Student: The target is pyrroline-5-carboxylate reductase from Actinomycetes, and the binder is a 75-residue minibinder.
Target sequence: MKRIGIIGAGEIGRAIVTGLCDGDDEAPEVFLSPRGAGTAAELSGRFETVRVCAGNQEVVDRSEVVIIAVRGRDRHEALAGLRVDGGRTVVSVMAGVGIDDLRRTLATEAPLVRAIPLPAARERRSVTVTYPSHPVADSLFERLGGVLPVEDEAAFNVFSALTGSPR
Starting binder sequence: NDSEESEKAWKKLVKELLEKLEEARKNGKSREEAEEILEEYIKKLKKVIPPSRYRRLNKFKKFVENIIDVWFEKQ

Predicted structure:
């Protein structure tokens, strides 16, 4: 896989891009949404293969894999009107947004995968829990330290609950 | 069969571990206490799975270690 889009490049998006682009192997092209401007500008300045797009539709149109990393509460605003054809693969790292919700929000037939990458991905040391297993997403996260597919979304949500801050 | 029983035991112990870790986090337990819980359950898991599943166990262990690092690097 050679072209990766990220919508909402916060701290986890930074970790993913760094892990992909700061390795010894050939870096993919990465297309960043303009939101998260400080992070997007820093990454595009640091890595020659990282570009900031004018908007989310350009991110999708240029990418084989689209990673959705906005906060779940922002998904409707961020994803409104976005067209994602079935030839792409969508990976969501949003907490609390299930596959059915994401399918309705995007109105797409593209494969949808939920994932829990962790900050250690920047060093390619993150084992990422995924649901469902998909070769494209699996290959991406194996490169970042490993993939652990789970069998159902209830299991995924148990793992996901651990990523919240203490109260 | 042994494979089905092993998978059932795996799921049960994984759920127990994650619940205990969540509880430990909510109660303000230390990194050492969280790591002790993980070590205890890795030993239990290893006893109920065949060697062909050790790769999955090691990935699961690494994921939980990553989570514990996240919890304690925000101090």
């Amino acid at each position: 896989m050679k072209r990766i889009g990220i919508i909402g490049a916060g701290e986890i998006g930074r970790a993913i891009v760094t892990g992909l682009c700061d390795g010894d192997d050939e870096a993919p092209e990465v297309f960043l949404s303009p939101r998260g401007a400080g992070t997007a500008a820093e990454l595009s300045g640091r890595f020659e293969t990282v570009r900031v797009c004018a908007g989310n539709q350009e991110v999708v149109d240029r990418s084989e894999v689209v990673i959705i990393a906005v906060r779940g509460r922002d998904r409707h605003e961020a994803l409104a009107g976005l067209r994602v054809d079935g030839g792409r693969t969508v990976v969501s790292v949003m907490a609390g947004v299930g596959i059915d919700d994401l399918r309705r929000t995007l109105a797409t037939e593209a494969p949808l995968v939920r994932a829990i990458p962790l900050p250690a991905a920047r060093e390619r040391r993150s084992v990422t829990v995924t649901y469902p297993s998909h070769p494209v997403a699996d290959s991406l996260f194996e490169r970042l330290g490993g993939v652990l597919p789970v069998e159902d979304e209830a299991a995924f949500n148990v793992f996901s609950a651990l990523t919240g801050s203490p109260r | 069969n042994d494979s089905e029983e092993s998978e059932k035991a795996w799921k049960k112990l994984v759920k127990e571990l994650l619940e205990k870790l969540e509880e430990a986090r909510k109660n303000g337990k230390s990194r050492e206490e969280a790591e002790e819980i993980l070590e205890e359950y890795i030993k239990k898991l290893k006893k109920v799975i065949p060697p062909s599943r050790y790769r999955r166990l090691n990935k699961f262990k690494k994921f939980v270690e990553n989570i514990i690092d996240v919890w304690f690097e925000k101090q």

Tutor: Every structure here, and every gain, loss or tie, is a computational estimate, not a measurement.

Student: The first variant combines D2S, L18F, K59R and F72I. In helix 1, the binder's Leu18 lies against the target's Val158, Phe159 and Leu162. In helix 3, Lys59 forms a salt bridge with the target's Glu142 and hydrogen-bonds to the backbone of Val147. Asp2 and Phe72 have no lasting contact. Does binding get worse or better?

Tutor: Better, most likely, so all four mutations carry forward. Phe18 covers the same three target residues. Arg59 keeps both polar contacts and also reaches Val127 and Gly146, perhaps because its side chain is larger. The prediction can't say which mutation matters most.

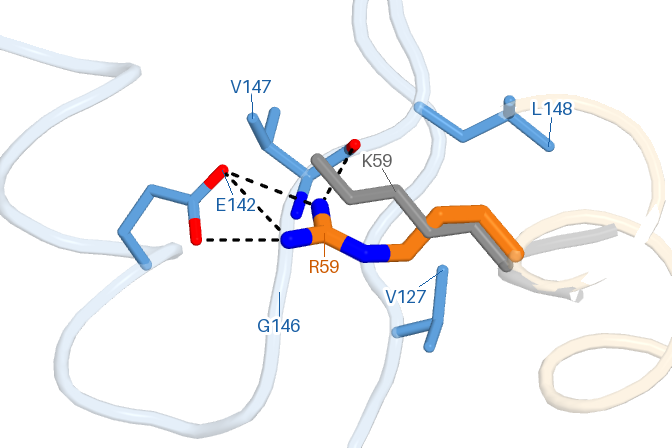
K59R, with the old side chain gray, the new one orange, and the target's Val127, Glu142, Gly146, Val147 and Leu148 blue. These views use one predicted model apiece and draw its polar contacts as dashes; the text follows the consensus of the predictions, so the two can differ.

Student: Next come E7Q, R56K, K62W and F63W. Glu7 sits near the target's Glu151, a like charge. Arg56 touches Leu148 and hydrogen-bonds to the backbone of Pro149, Lys62 rests on Val127, and Phe63 fills a patch of Leu118, Val127, Val129 and Phe159. Is this variant worse at binding than the parent sequence?

Tutor: Yes, far worse by prediction, so the parent stays. Lys56 and Trp62 keep their predecessors' contacts. Trp63 gains Leu148 and Leu162 but loses Leu118, while the binder's Phe18 loses Val158 and Phe159. Two bulky tryptophans may crowd the interface.

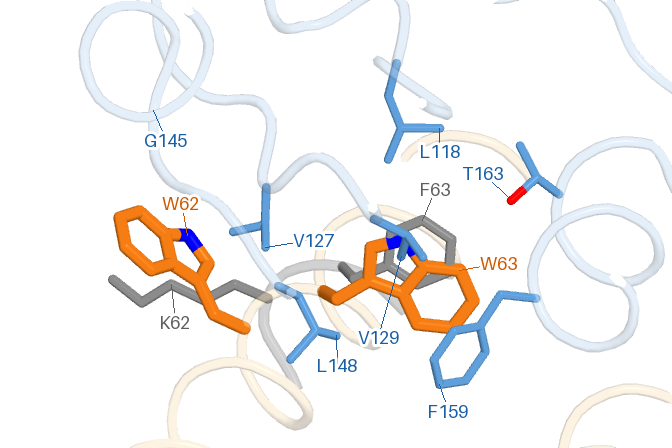
F63W and K62W beside the target's Leu118, Val127, Val129, Gly145, Leu148, Phe159 and Thr163.

Student: Would ordering R59E with F60H give me a better binder than I have now? Arg59 holds Glu142 and the Val147 backbone, and Phe60 lies on the target's Leu148 and Phe159.

Tutor: No, a much worse binder is expected, and the parent is unchanged. The model can't place this variant reliably, so there are no new contacts to read. A likely factor is charge: Glu59 would put a negative group where Arg59 pairs with the negative Glu142.

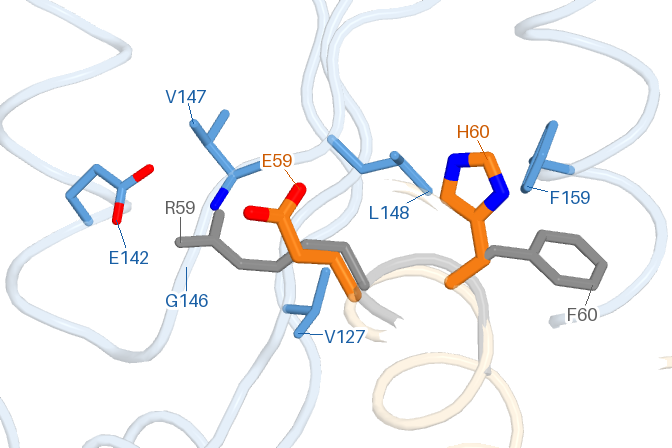
R59E and F60H, the variant laid onto the parent's pose, near the target's Val127, Glu142, Gly146, Val147, Leu148 and Phe159.

Student: Now F18I, E22K, R56Q and W71Y. Phe18 covers Val158, Phe159 and Leu162; Glu22 and Trp71 both lie against Leu162; Arg56 touches Leu148 and the Pro149 backbone. Worse or better?

Tutor: Worse, most likely, and the parent stands. Ile18 no longer reaches the target's Phe159, Lys22 and Gln56 make only faint contact, and Tyr71 moves to Thr163. Leu21 and Phe63 each pick up a contact, but apparently not enough to compensate. Less greasy surface at 18 may contribute.

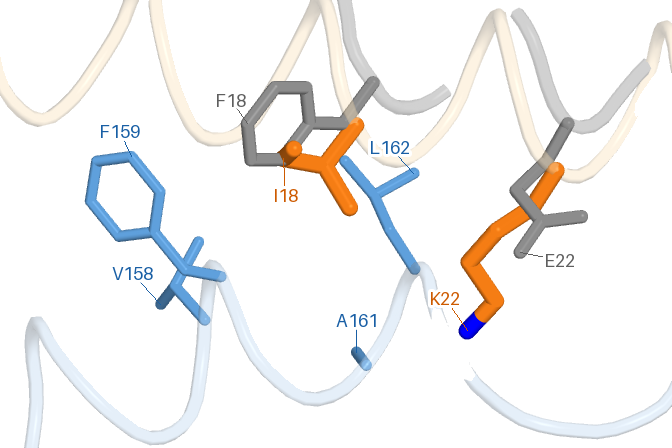
F18I and E22K near the target's Val158, Phe159, Ala161 and Leu162.

Student: Is the K62E, N66L variant worse at binding than the parent? Lys62 rests on Val127. Asn66 sits against Leu118, and its side chain hydrogen-bonds to the target's backbone at Arg125 and Val127.

Tutor: Yes, far worse in the prediction, so neither mutation is kept. Again the model settles on no dependable pose. Leucine's side chain cannot hydrogen-bond, so Asn66's two backbone contacts have no replacement; that probably hurts, though K62E may share the blame.

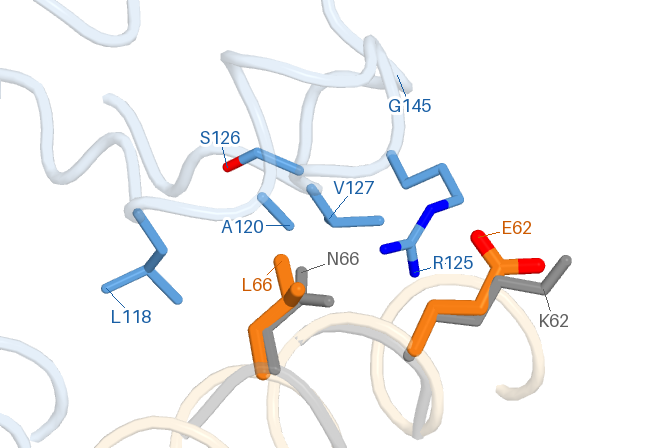
N66L and K62E, the variant laid onto the parent's pose, near the target's Leu118, Ala120, Arg125, Ser126, Val127 and Gly145.

Student: Would ordering F63H with N66G give me a better binder? Phe63 covers Leu118, Val127, Val129 and Phe159, and Asn66 has the contacts we just discussed.

Tutor: No, a far worse one is predicted, and the parent remains. Neither new residue keeps a lasting contact, and the neighboring Ile67 loses Leu118. Histidine is more polar than phenylalanine and glycine has no side chain, so both a greasy contact and a polar one probably go missing.

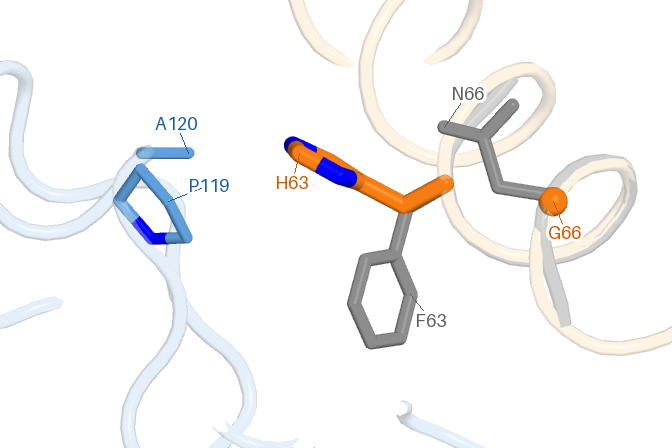
F63H and N66G near the target's Pro119 and Ala120, with the old binder laid onto the new pose.

Student: Take F18V, R56L, F60W and V70L. Phe18 and Phe60 both lie on the target's Phe159, with Phe18 also on Val158 and Leu162, and Phe60 on Leu148. Arg56 touches Leu148 and the Pro149 backbone; Val70 meets Pro119. Does binding get worse or better?

Tutor: Much worse, most likely, so the parent holds. Yet Trp60 and Leu70 keep the old contacts, and Lys11 gains a salt bridge with the target's Asp152. Val18 loses Phe159, and Leu56 loses the backbone hydrogen bond. Those losses fit the direction, but the contacts don't explain so large a drop.

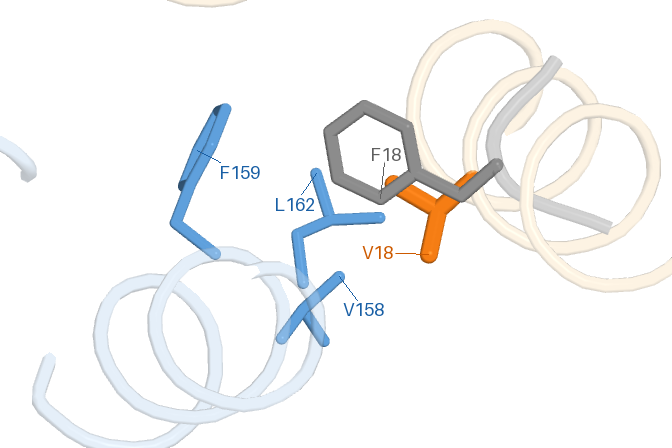
F18V near the target's Val158, Phe159 and Leu162.

Student: Is the F18Y, E22D, F63H, N66D variant worse than the parent? Phe18 and Phe63 make greasy contacts, Glu22 lies on Leu162, and Asn66 bonds to the backbone of Arg125 and Val127.

Tutor: Yes, far worse by prediction; nothing carries forward. No trustworthy pose emerges, so the individual effects can't be separated. One plausible factor is His63, a more polar ring facing the greasy patch of Leu118, Val127, Val129 and Phe159.

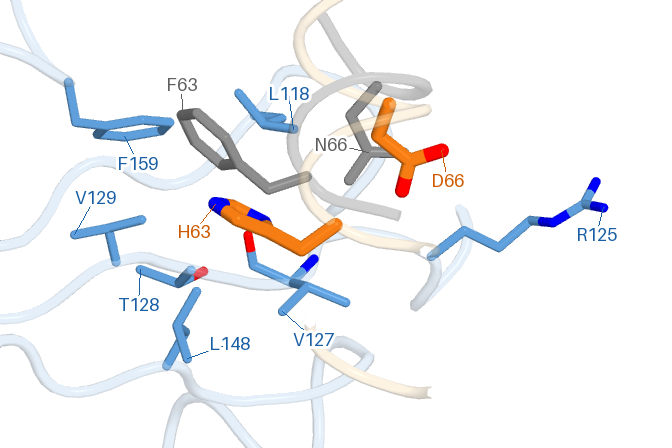
F63H and N66D near the target's Leu118, Arg125, Val127, Thr128, Val129, Leu148 and Phe159.

Student: Would ordering E7Q, F18W, F60E and W71F together give me a better binder? Glu7 is near Glu151, Phe18 covers Val158, Phe159 and Leu162, Phe60 lies on Leu148 and Phe159, and Trp71 on Leu162.

Tutor: No, a far worse binder is expected, and the parent stays. The model finds no reliable pose here either. Glu60 would bring a charge to a spot where Phe60 meets greasy residues, which may be part of the problem.

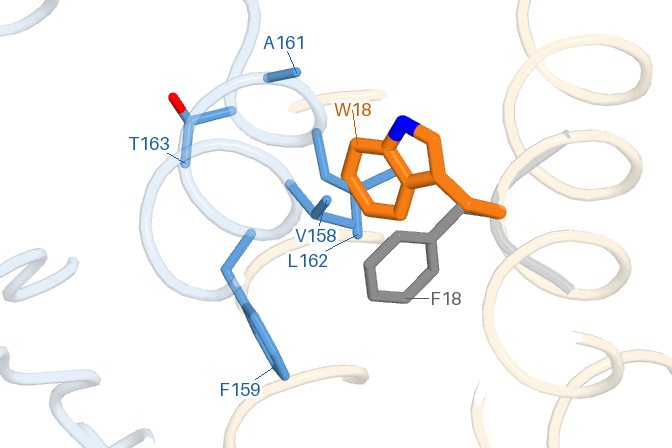
F18W, the variant laid onto the parent's pose, near the target's Val158, Phe159, Ala161, Leu162 and Thr163.

Student: Now F18M and F63A. Phe18 has its usual three partners, and Phe63 has Leu118, Val127, Val129 and Phe159. Worse or better?

Tutor: Worse, most likely, so the parent is kept. Met18 holds all three partners, but Ala63 keeps only Val127. Leu21 gains Leu162 and Val70 gains Leu118. The small alanine probably leaves the patch poorly filled.

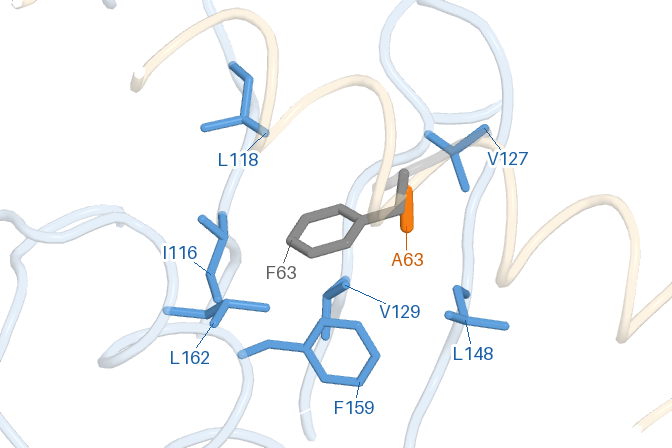
F63A near the target's Ile116, Leu118, Val127, Val129, Leu148, Phe159 and Leu162.

Student: Is the F18L, I67H variant worse than the parent? It returns position 18 to leucine, and Ile67 lies against Leu118, Leu162 and Thr163.

Tutor: Yes, worse by prediction, and the parent is unchanged. Leu18 still covers Val158, Phe159 and Leu162, but His67 keeps only Leu162. Arg56 loses its backbone hydrogen bond and Trp71 loses Leu162, despite a new salt bridge from Lys11 to Asp152. A polar ring at 67 likely suits this greasy contact less well.

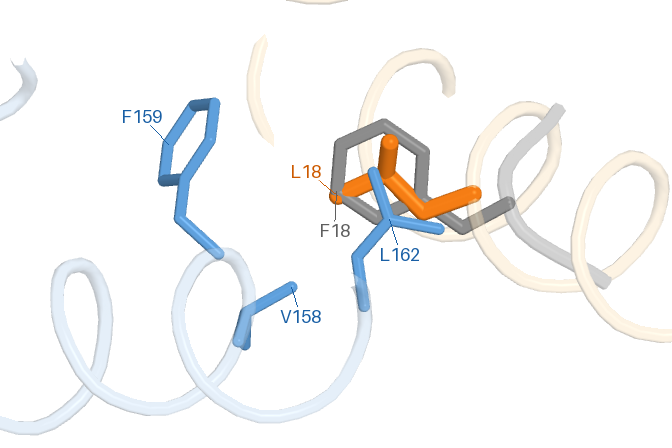
F18L near the target's Val158, Phe159 and Leu162.

Student: Would ordering F18H, R59I, K62G and V70A give me a better binder? Phe18 covers its three partners, Arg59 pairs with Glu142, Lys62 rests on Val127, and Val70 on Pro119.

Tutor: No, a worse binder is predicted, so the parent remains. The whole pose shifts. His18 hydrogen-bonds to the backbone of Ala161 but loses Val158 and Phe159, Ile59 touches only Leu148, Gly62 hardly meets Val127, and Ala70 keeps Pro119. Uncharged Ile59 cannot form the salt bridge with Glu142, a probable cost.

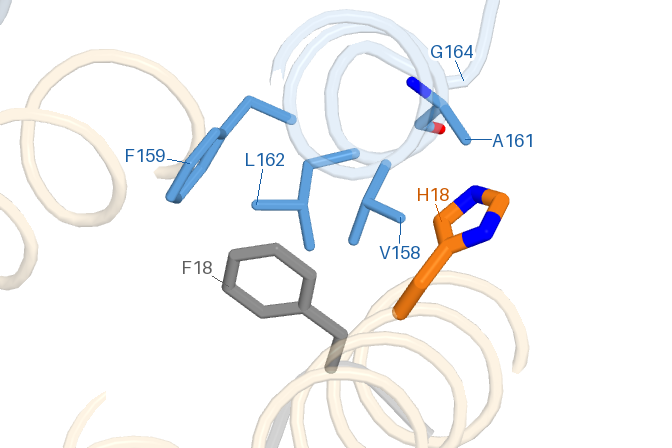
F18H near the target's Val158, Phe159, Ala161, Leu162 and Gly164.

Student: Next, R56M with I67R. Arg56 touches Leu148 and the Pro149 backbone; Ile67 lies on Leu118, Leu162 and Thr163. Does binding get worse or better?

Tutor: Much worse, most likely, and the parent stands. The model gives no pose worth interpreting. Arg67 would place a long, charged side chain among largely greasy contacts, a likely though unisolated cause.

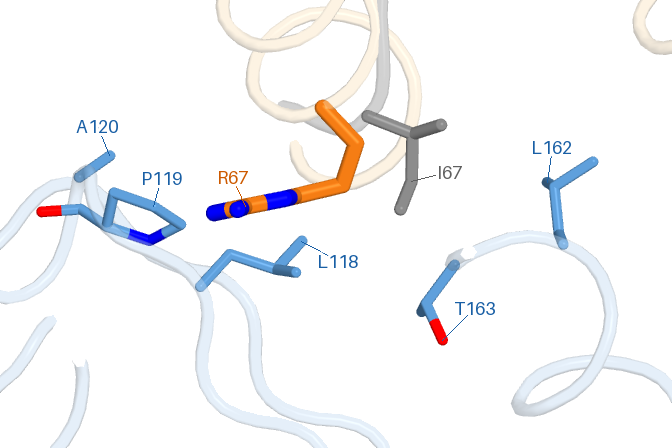
I67R, the variant laid onto the parent's pose, near the target's Leu118, Pro119, Ala120, Leu162 and Thr163.

Student: Is the F18I, R53K, N66Q, W71I variant worse than the parent? Arg53 has no lasting contact; Phe18, Asn66 and Trp71 have the contacts already described.

Tutor: Yes, far worse in the prediction, so none is adopted. Gln66 keeps every contact of Asn66. Ile18 loses Phe159, Ile71 only grazes Leu162, and Arg56 loses its hydrogen bond, while Lys11 and Val14 gain contacts. Replacing Trp71's broad ring may cost some contact, but the size of the drop isn't explained.

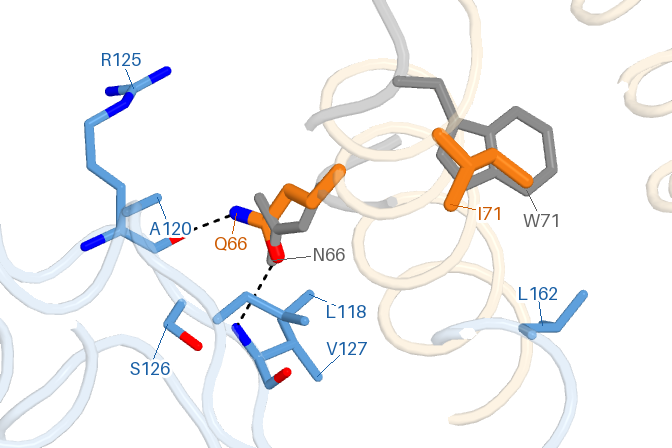
N66Q and W71I near the target's Leu118, Ala120, Arg125, Ser126, Val127 and Leu162.

Student: Would ordering F60L with I67V give me a better binder? Phe60 lies on Leu148 and Phe159, and Ile67 on Leu118, Leu162 and Thr163.

Tutor: Yes, a better binder is predicted, and both mutations join the parent. Leu60 keeps Phe159, and Val67 keeps Leu162 and Thr163. Arg59 now reaches Leu148 and Phe63 reaches Thr163, though Arg56 loses its backbone hydrogen bond. Both new residues are smaller but still greasy, which may let their neighbors settle closer.

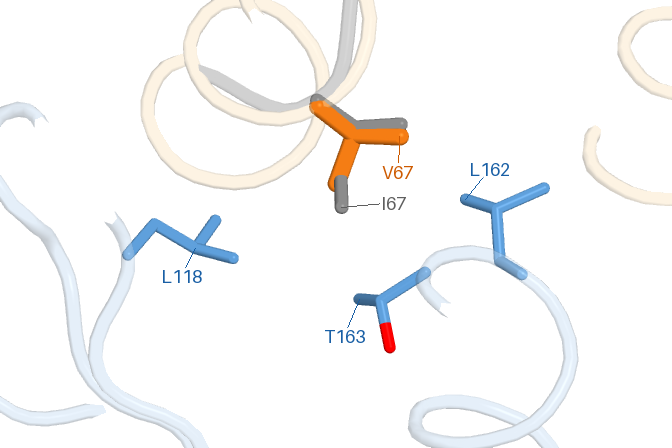
I67V near the target's Leu118, Leu162 and Thr163.

Student: From that new parent, consider R55E and L60E. Arg55 only brushes Glu142, and Leu60 lies on Phe159. Worse or better?

Tutor: Worse, most likely, so the parent keeps Arg55 and Leu60. Glu55 makes no lasting contact, and Glu60 moves to Leu148. Arg59 loses Val127, Gly146 and Leu148, while Phe63 gains Ile116. Added negative charge near Glu142 is a plausible reason.

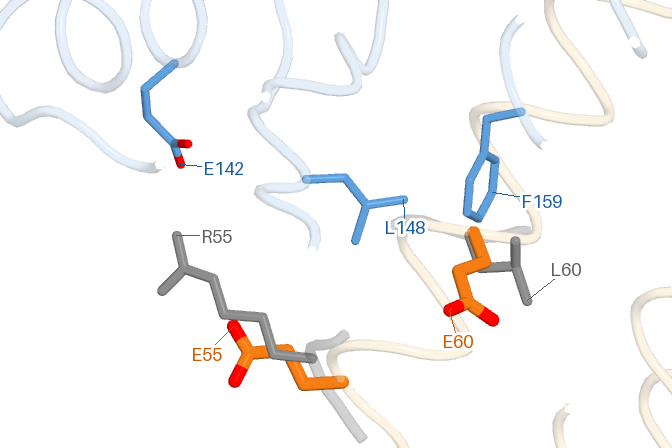
L60E and R55E near the target's Glu142, Leu148 and Phe159.

Student: Which design is best overall, then?

Tutor: The parent carrying D2S, L18F, K59R, F60L, I67V and F72I, predicted to be far better than the start.
Final binder sequence: NSSEESEKAWKKLVKELFEKLEEARKNGKSREEAEEILEEYIKKLKKVIPPSRYRRLNRLKKFVENVIDVWIEKQ

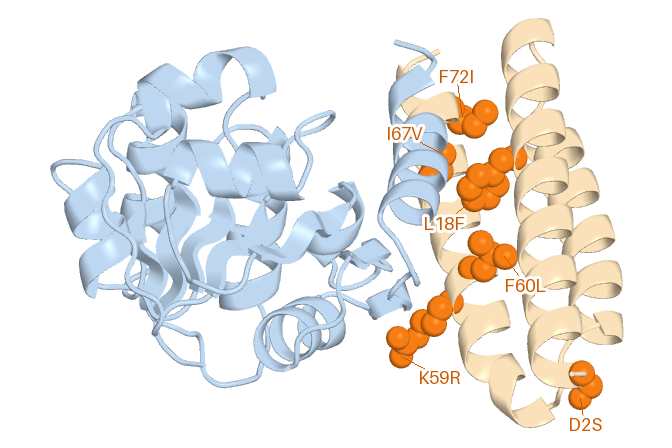
The whole final complex, target pale blue and binder pale orange, with the side chains that differ from the start as orange spheres.

Student: What does this target want from a binder?

Tutor: The predictions favor two helices with a greasy core and a few well-placed polar contacts. In helix 1, position 18 wants a greasy side chain against Val158, Phe159 and Leu162. Phe serves in the best design; Leu and Met keep those contacts, while Ile and Val lose Phe159.

In helix 3, Phe63 looks hard to replace: Trp, His and Ala all appear only in losing variants. Position 60 favors Leu, and position 67 a compact, greasy Val; polar or charged replacements at either accompany losses. Trp71 also seems worth keeping.

Among polar positions, 59 favors Arg, facing Glu142, and 66 favors Asn, bonding to the target's backbone. Gln66 preserves those contacts, yet its variant still loses.

Avoid negative charge near Glu142 and polar groups in the greasy core. Hold these lessons with some doubt, since every variant combines mutations and none isolates a single one. Removing the like charge at Glu7, for instance, appears only in losing combinations, so its own effect stays unknown.